Target, a DUF2521 domain-containing protein: MGVVMDFREKLRHKQLVSERRALQDLSFSKIEEAVQRYFGQYLIQIPAAGAAGKEMCAEYALESFLLGSSMGRFGFYGEEKIDVFKRCKVEFYGLFDDFYDFWLFWGTDQQLLDDLQDTCRKYLFYWWSEGYDASLKRWRLKLH

Starting binder: NELARRFISILEARIRLMETVLSELRRIDDDDDDDDDDDDDDERRRRRRRMIRRFERFLRRARAKLRRLRIVLSV

The predicted pose of the binder on its target:
Amino acid sequence: MGVVMDFREKLRHKQLVSERRALQDLSFSKIEEAVQRYFGQYLIQIPAAGAAGKEMCAEYALESFLLGSSMGRFGFYGEEKIDVFKRCKVEFYGLFDDFYDFWLFWGTDQQLLDDLQDTCRKYLFYWWSEGYDASLKRWRLKLH
Amino acid sequence: NELARRFISILEARIRLMETVLSELRRIDDDDDDDDDDDDDDERRRRRRRMIRRFERFLRRARAKLRRLRIVLSV
């Protein structure tokens, strides 16, 4: 029995395969290291965020990494990384807004808010960039 | 894929937490609906309803991600 797929189903299948490959490049220990590097000081200052905060940071690392991973083909076809990022700017800042709002939920001090907002943006862009770079490298290798 | 299984566990736990928080937010919103003559109360209700919509988005996104990860593991 054969499977009949239209163009949208073929594109969805390719994206799924790409995501499976992207997950092989991501490690939980690397995620934990990044969480500690970007947010370790904030987690100490906000004990109520504890384990829940770490888990949320890991979830958003995954989401941003997969978003970046979905964009590698554009770089492979010649677009600069900055221009590729513009293609998913709306989705990226949607993730950023949601992620930052969780930190606000724990009631961070006003003087920490600007640093925290910048830290959230940098953390998510780091993971977007990691996913993009890994995907771009994989696209280049598949052609050879 | 060990990473996918770990994230599935995290997402399952997070979905349960979000469902609990969303249920409580909706309960509070239902209790507050009858008292609306104060500007500060109006702003508080608007913020709460924005939070409800945000958790609804989070749940939809998390459930979709969980389904996708389960499919990735089945391949």

All structures and binding effects here are computed predictions, not measurements.

## Trial 1

Is binding predicted to get better or worse with the binder edits Leu11Arg + Phe58Val + Lys65Tyr?

Result: Worse, so the starting design remains the reference, the best design so far. Originally, Leu11 rests against target Glu59, Phe58 meets target Asp98 and Phe102, and Lys65 grazes target Glu63. The variant cannot be placed reliably, so blaming the lost Phe58 ring is only a guess.

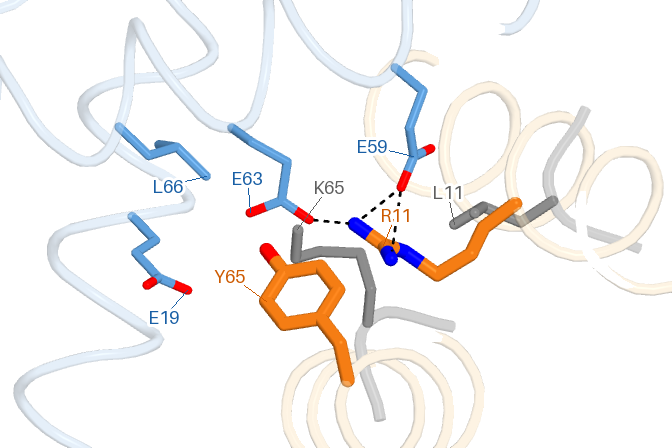
Lys65Tyr and Leu11Arg near target Glu59 and Glu63, with old side chains gray, new ones orange and target residues blue. Throughout, dashed lines are the polar contacts of just the one model drawn; a bond that most other predictions lack is treated as absent in the text.

## Trial 2

Does Arg6Val + Leu69Phe + Val75Leu gain or lose predicted affinity?

Result: Neither, and the reference stays. Val6 keeps the contact with target Phe28. Phe69 packs against target Leu62 and Leu66, where leucine made only glancing contact. Leu75 meets target Leu16 and Val17 in place of a backbone hydrogen bond to target Arg20. Gains and losses may cancel.

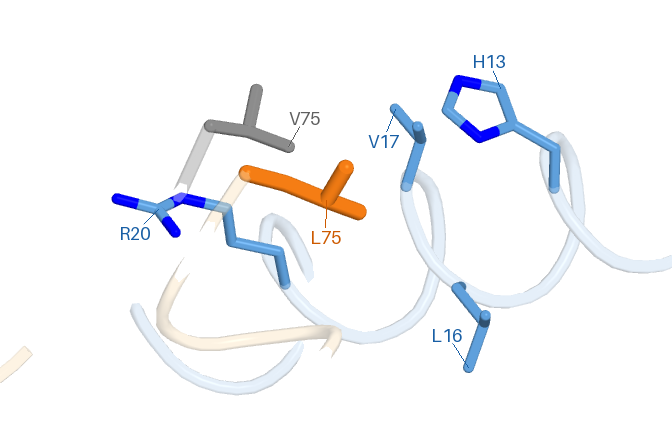
Val75Leu beside target His13, Leu16, Val17 and Arg20.

## Trial 3

True or false: Arg61His + Val72Ile is predicted to bind less tightly than the reference.

Result: False; modelled binding is tighter, and this becomes the reference. His61 replaces salt bridges to target Glu63 and Asp98 with a hydrogen bond to Asp98. The larger Ile72 reaches target Glu19 as well as Arg20, and both it and binder Leu73 gain backbone hydrogen bonds to Arg20. The second helix may be better anchored, though neither edit is tested alone.

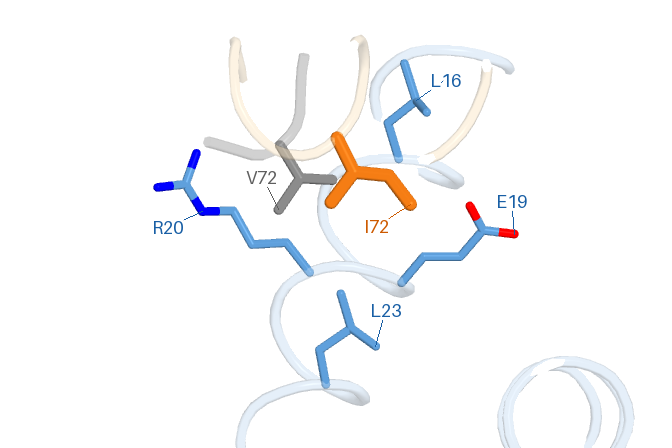
Val72Ile beside target Leu16, Glu19, Arg20 and Leu23.

## Trial 4

Should we expect better or worse binding from Arg6Glu + Ile10Phe + Phe58Arg?

Result: Far worse, by prediction, and the edits are dropped. In the reference, binder Arg6 and Ile10 lie against target Phe28, and Phe58 against target Phe102. No dependable complex emerges for the variant, but putting a charge where aromatic rings meet could be costly.

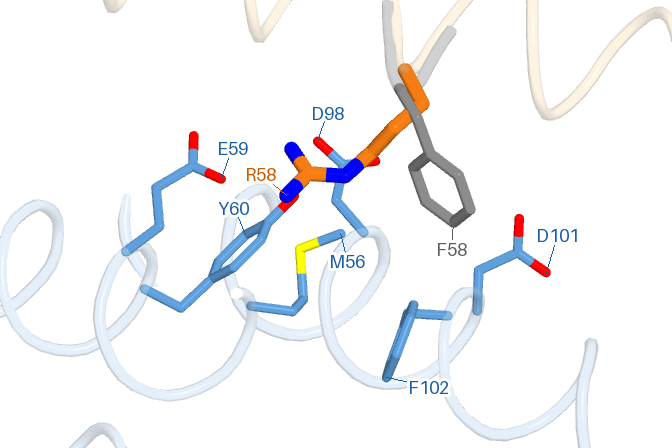
Phe58Arg laid onto the earlier design's pose, near target Tyr60, Asp98 and Phe102.

## Trial 5

Is affinity gained or lost with Leu3Phe + Phe55Pro + Ile72Glu?

Result: Predicted affinity falls sharply, so the reference stands. There, Leu3 contacts target Leu23, Leu26 and Phe28, Phe55 contacts target Phe105, and Ile72 contacts target Glu19 and Arg20. The variant's placement is uncertain. Proline may disrupt the second helix, and Glu72 may repel target Glu19.

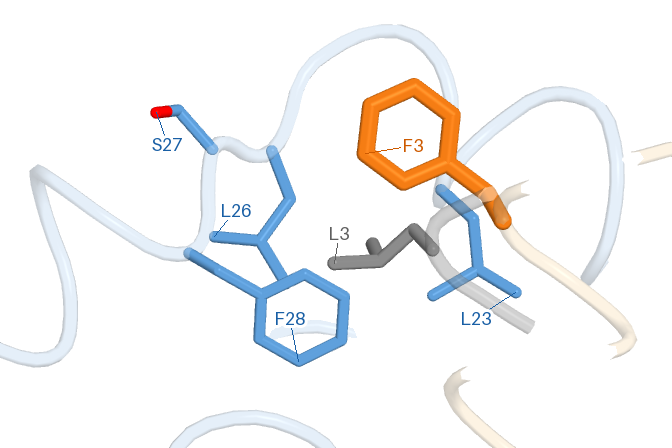
Leu3Phe beside target Leu23, Leu26, Ser27 and Phe28.

## Trial 6

True or false: Arg6Glu + Arg14Ala weakens predicted binding.

Result: True, by a wide margin, and neither edit is kept. Binder Arg6 leans on target Phe28, while Arg14 touches target Met56 and forms a salt bridge with Glu59. Losing positive charge near an acidic surface may hurt, but there is no trustworthy model of the variant to confirm it.

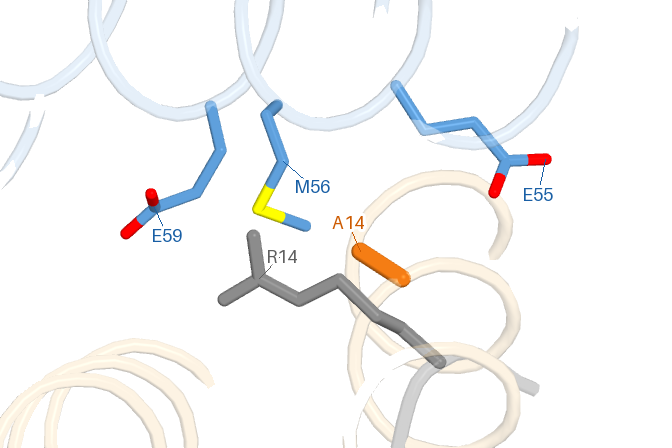
Arg14Ala near target Glu55, Met56 and Glu59.

## Trial 7

Does binding get better or worse with Arg6Ala + Phe7Gln + Ser74Ala?

Result: The prediction is far worse, leaving the reference unchanged. Binder Phe7 sits among target Phe28, Ile31, Ala58 and Leu62, whereas Arg6 meets only Phe28 and Ser74 just brushes target Arg20. Polar glutamine in that hydrophobic patch is the likeliest cause, although the variant has no reliable bound arrangement to inspect.

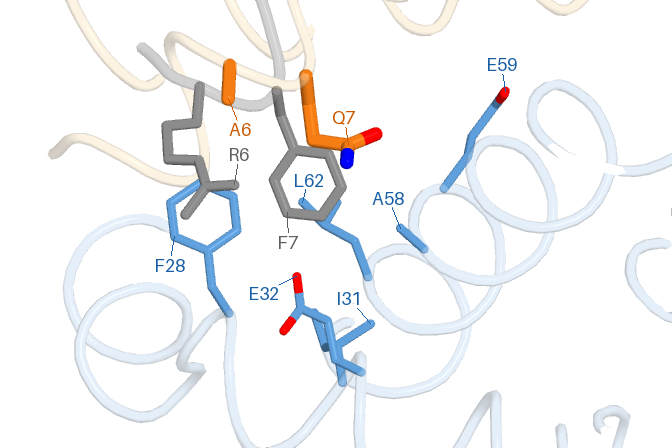
Phe7Gln and Arg6Ala near target Phe28, Ile31, Ala58 and Leu62.

## Trial 8

Does Leu3Phe + Arg6Glu + Arg14Ala gain or lose affinity?

Result: Neither; predicted affinity is about level, and the reference stays. Phe3 keeps leucine's contacts and adds target Ser27 and Ile31, though binder Phe7 loses Ile31. Glu6 still touches target Phe28, and Ala14 touches target Glu55 without the old salt bridge. Only Leu3Phe separates this variant from trial 6, so it offsets the other edits, probably through broader packing.

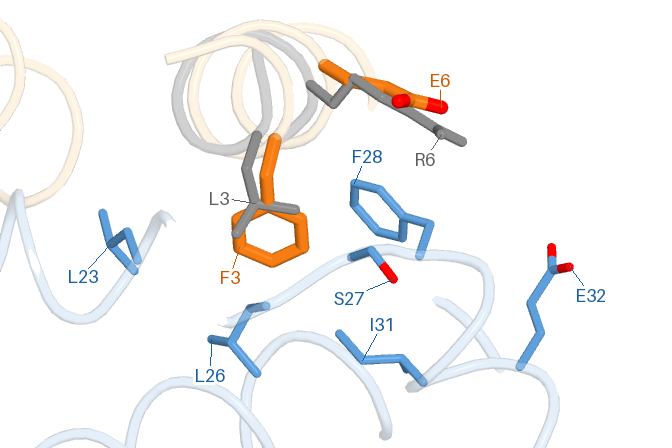
Leu3Phe and Arg6Glu near target Leu23, Ser27, Phe28 and Ile31.

## Trial 9

True or false: Met51Leu + Arg54Val + Arg57His is expected to bind less tightly than the reference.

Result: True, and the edits are discarded. Leu51 preserves the contact with target Phe105. Binder Arg54 had a salt bridge to target Asp101, and Arg57 to both Asp98 and Asp101. Val54 makes no lasting contact and His57 scarcely reaches Asp98, suggesting that these shorter side chains give up charge pairing with nothing in return.

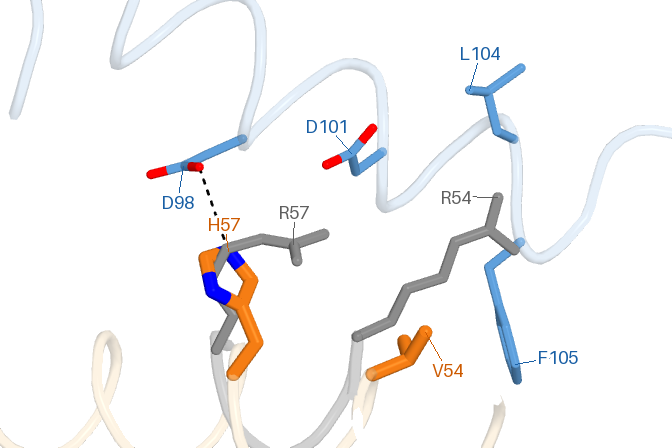
Arg54Val and Arg57His opposite target Asp98, Asp101 and Phe105.

## Trial 10

Is binding likely to be better or worse with Ile10Phe + Lys65Leu?

Result: Better, by prediction, and both edits enter the reference. Phe10 stays against target Phe28, now pairing aromatic side chains. Leu65 packs against target Glu59 as well as Glu63, presumably along their nonpolar stems. Binder His61 also moves its hydrogen bond from target Asp98 to Glu63 and gains contact with Tyr60. A closer fit may explain the gain, but the credit cannot be divided.

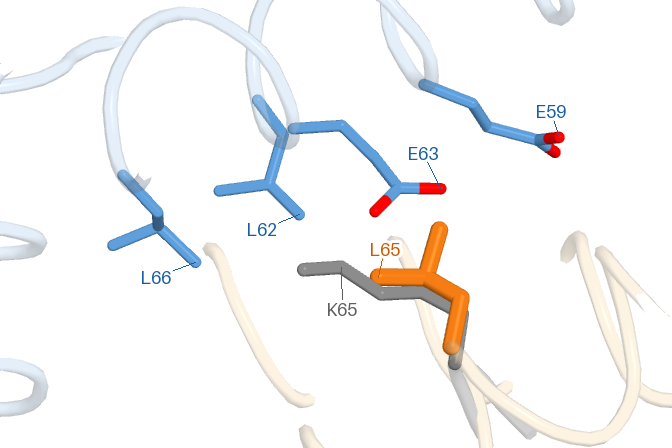
Lys65Leu among target Glu59, Leu62, Glu63 and Leu66.

## Trial 11

Does Arg6Lys + Leu69Ile raise or lower affinity?

Result: Neither; computed affinity is roughly unchanged, and the reference is retained. Lys6 still meets target Phe28, and Ile69 still meets target Leu62, as one might expect of conservative swaps. Binder Arg68 loses a salt bridge to target Glu63 with no evident net cost.

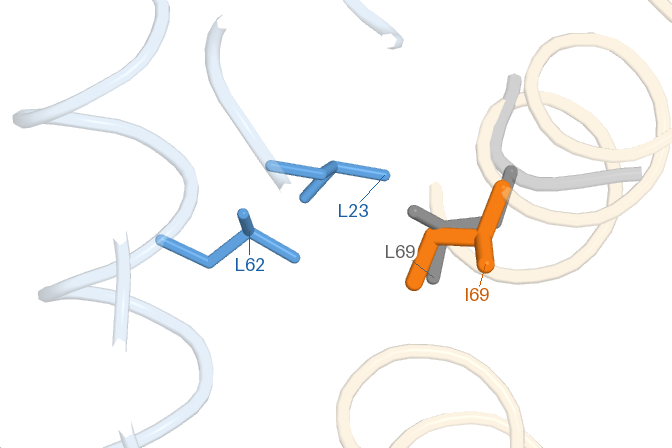
Leu69Ile beside target Leu23 and Leu62.

## Trial 12

True or false: Phe10Tyr + Phe58Tyr + His61Met binds less tightly than the reference.

Result: True; predicted binding is much weaker, and nothing carries forward. Tyr10 keeps its contact with target Phe28, and Tyr58 even adds a hydrogen bond to the backbone of target Phe102. Met61 touches target Tyr60 and Asp98 but loses histidine's hydrogen bond to Glu63. That loss, or partly buried hydroxyls, may matter, though the contacts hardly explain so large a drop.

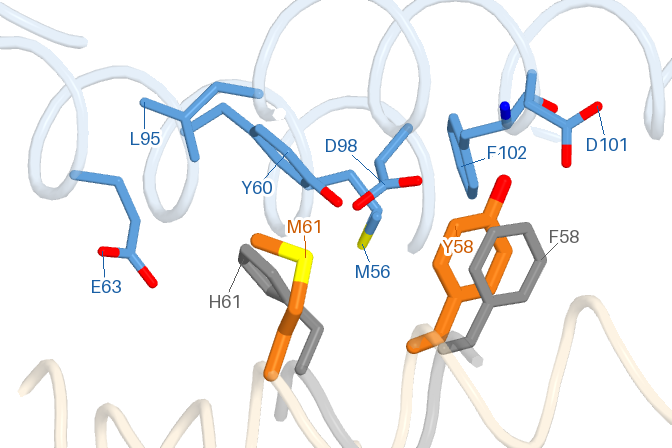
Phe58Tyr and His61Met near target Tyr60, Glu63, Asp98 and Phe102.

## Trial 13

Can you tell whether binding to the target gets worse or better with the Arg6Ala + Met51Asp + Leu65Lys variant?

Result: Worse in the prediction, so the reference holds. Ala6 still touches target Phe28, but the short, charged Asp51 loses methionine's contact with target Phe105. Lys65 forms a salt bridge with target Glu59, while binder Phe7 loses contact with target Phe28. The lost packing seems to outweigh the new charge pair.

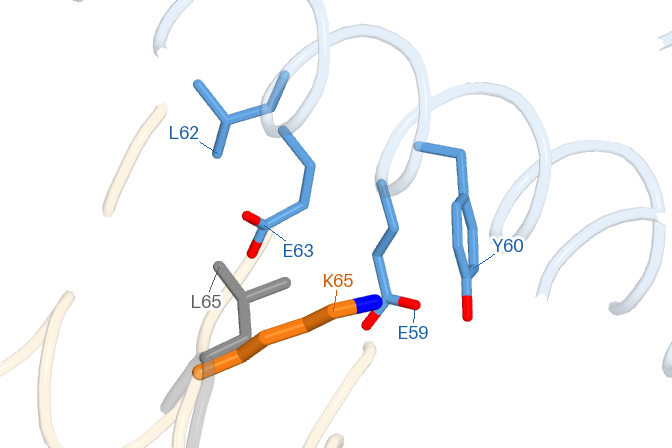
Leu65Lys near target Glu59, Tyr60, Leu62 and Glu63.

## Trial 14

Is affinity expected to rise or fall with Arg57Trp + Phe58Ile?

Result: It is expected to fall, and both edits are dropped. Trp57 gives up the salt bridge to target Asp101 and finds no stable partner. Ile58 only skims target Phe102, where phenylalanine packed against both it and Asp101. Hydrophobicity apparently helps little unless the side chain's shape lets it reach the surface.

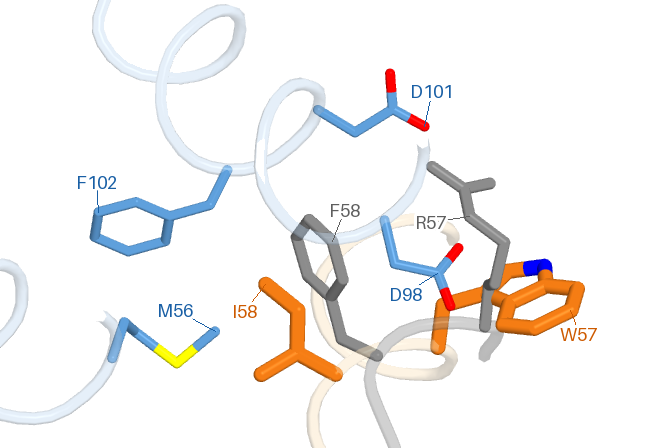
Phe58Ile and Arg57Trp near target Asp98, Asp101 and Phe102.

## Trial 15

True or false: Leu3Phe + Arg14Ala + Met51His loosens binding relative to the reference.

Result: False; predicted binding tightens, giving a new reference. Phe3 adds target Leu23 and Ile31 to its contacts, and binder Asn1 gains a hydrogen bond to the backbone of target Arg20. Ala14 trades the salt bridge to target Glu59 for contact with Glu55, while His51 remains on target Phe105. Trials 6 and 8 point to Phe3 as the likely contributor, though it is not isolated here.

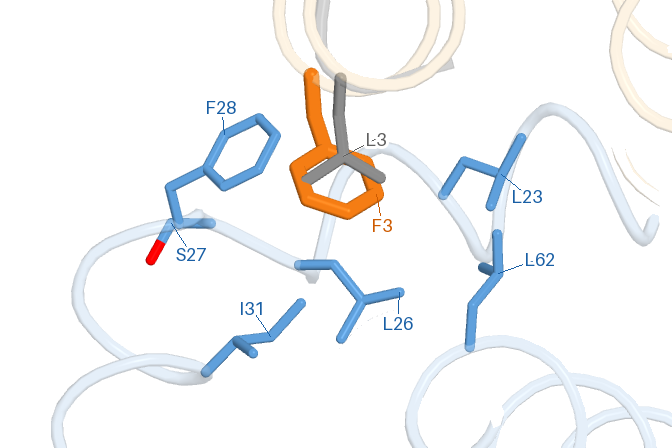
Leu3Phe among target Leu23, Leu26, Ser27, Phe28 and Ile31.

## Trial 16

Does binding improve or worsen with Leu17Arg + Arg54Leu + Arg57Phe?

Result: It is predicted to improve, and all three edits are kept. Leu17 had no stable contact, but Arg17 reaches target Ala51 and Ala52 and forms a salt bridge with Glu55. Leu54 and Phe57 surrender salt bridges to target Asp101, with Leu54 packing against target Phe102 and Phe105, and Phe57 against target Asp98. Unlike in trial 9, both replacements stay engaged, which may repay the loss.

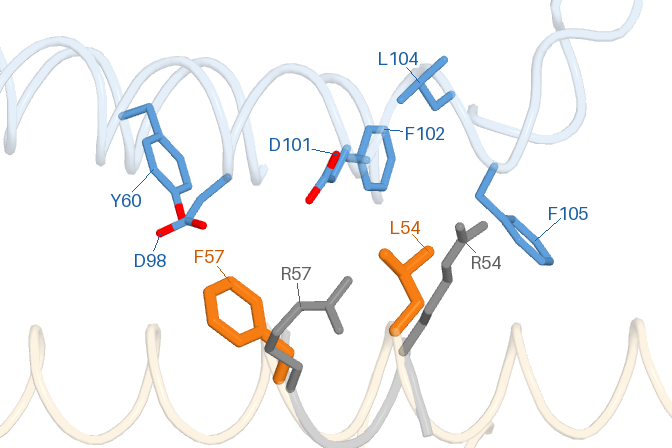
Arg54Leu and Arg57Phe near target Asp98, Asp101, Phe102 and Phe105.

## What the predictions favor

The design from trial 16 is the best overall, with far better predicted binding than the start. It carries Leu3Phe + Ile10Phe + Arg14Ala + Leu17Arg + Met51His + Arg54Leu + Arg57Phe + Arg61His + Lys65Leu + Val72Ile.

Final binder: NEFARRFISFLEAAIRRMETVLSELRRIDDDDDDDDDDDDDDERRRRRRRHIRLFEFFLRHARALLRRLRIILSV

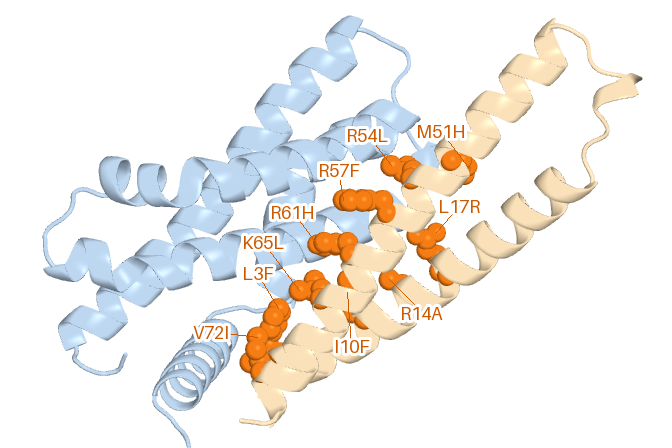
The final complex, with the target pale blue, the binder pale orange and side chains that differ from the start as orange spheres.

On the binder's first helix, the predictions favor phenylalanines at 3, 7 and 10, gathered around target Phe28, with the most direct evidence for Phe3. Position 6 keeps its contact with varied side chains, and arginine at 17 can pair with target Glu55.

On the second helix, they favor Phe58 and Leu54 against target Phe102, a side chain at 51 that reaches target Phe105, and Phe57 against target Asp98. Further along, the preferred designs use a hydrogen-bonding histidine at 61, leucine at 65 and isoleucine at 72, beside target Arg20. Most of these choices are supported only in combination.

The weaker predictions suggest avoiding a polar residue at binder position 7, aspartate at 51, proline within the helix and replacements for Phe58. Although this target face is rich in acidic residues, several salt bridges appear replaceable, provided that new packing or hydrogen bonds make up for them.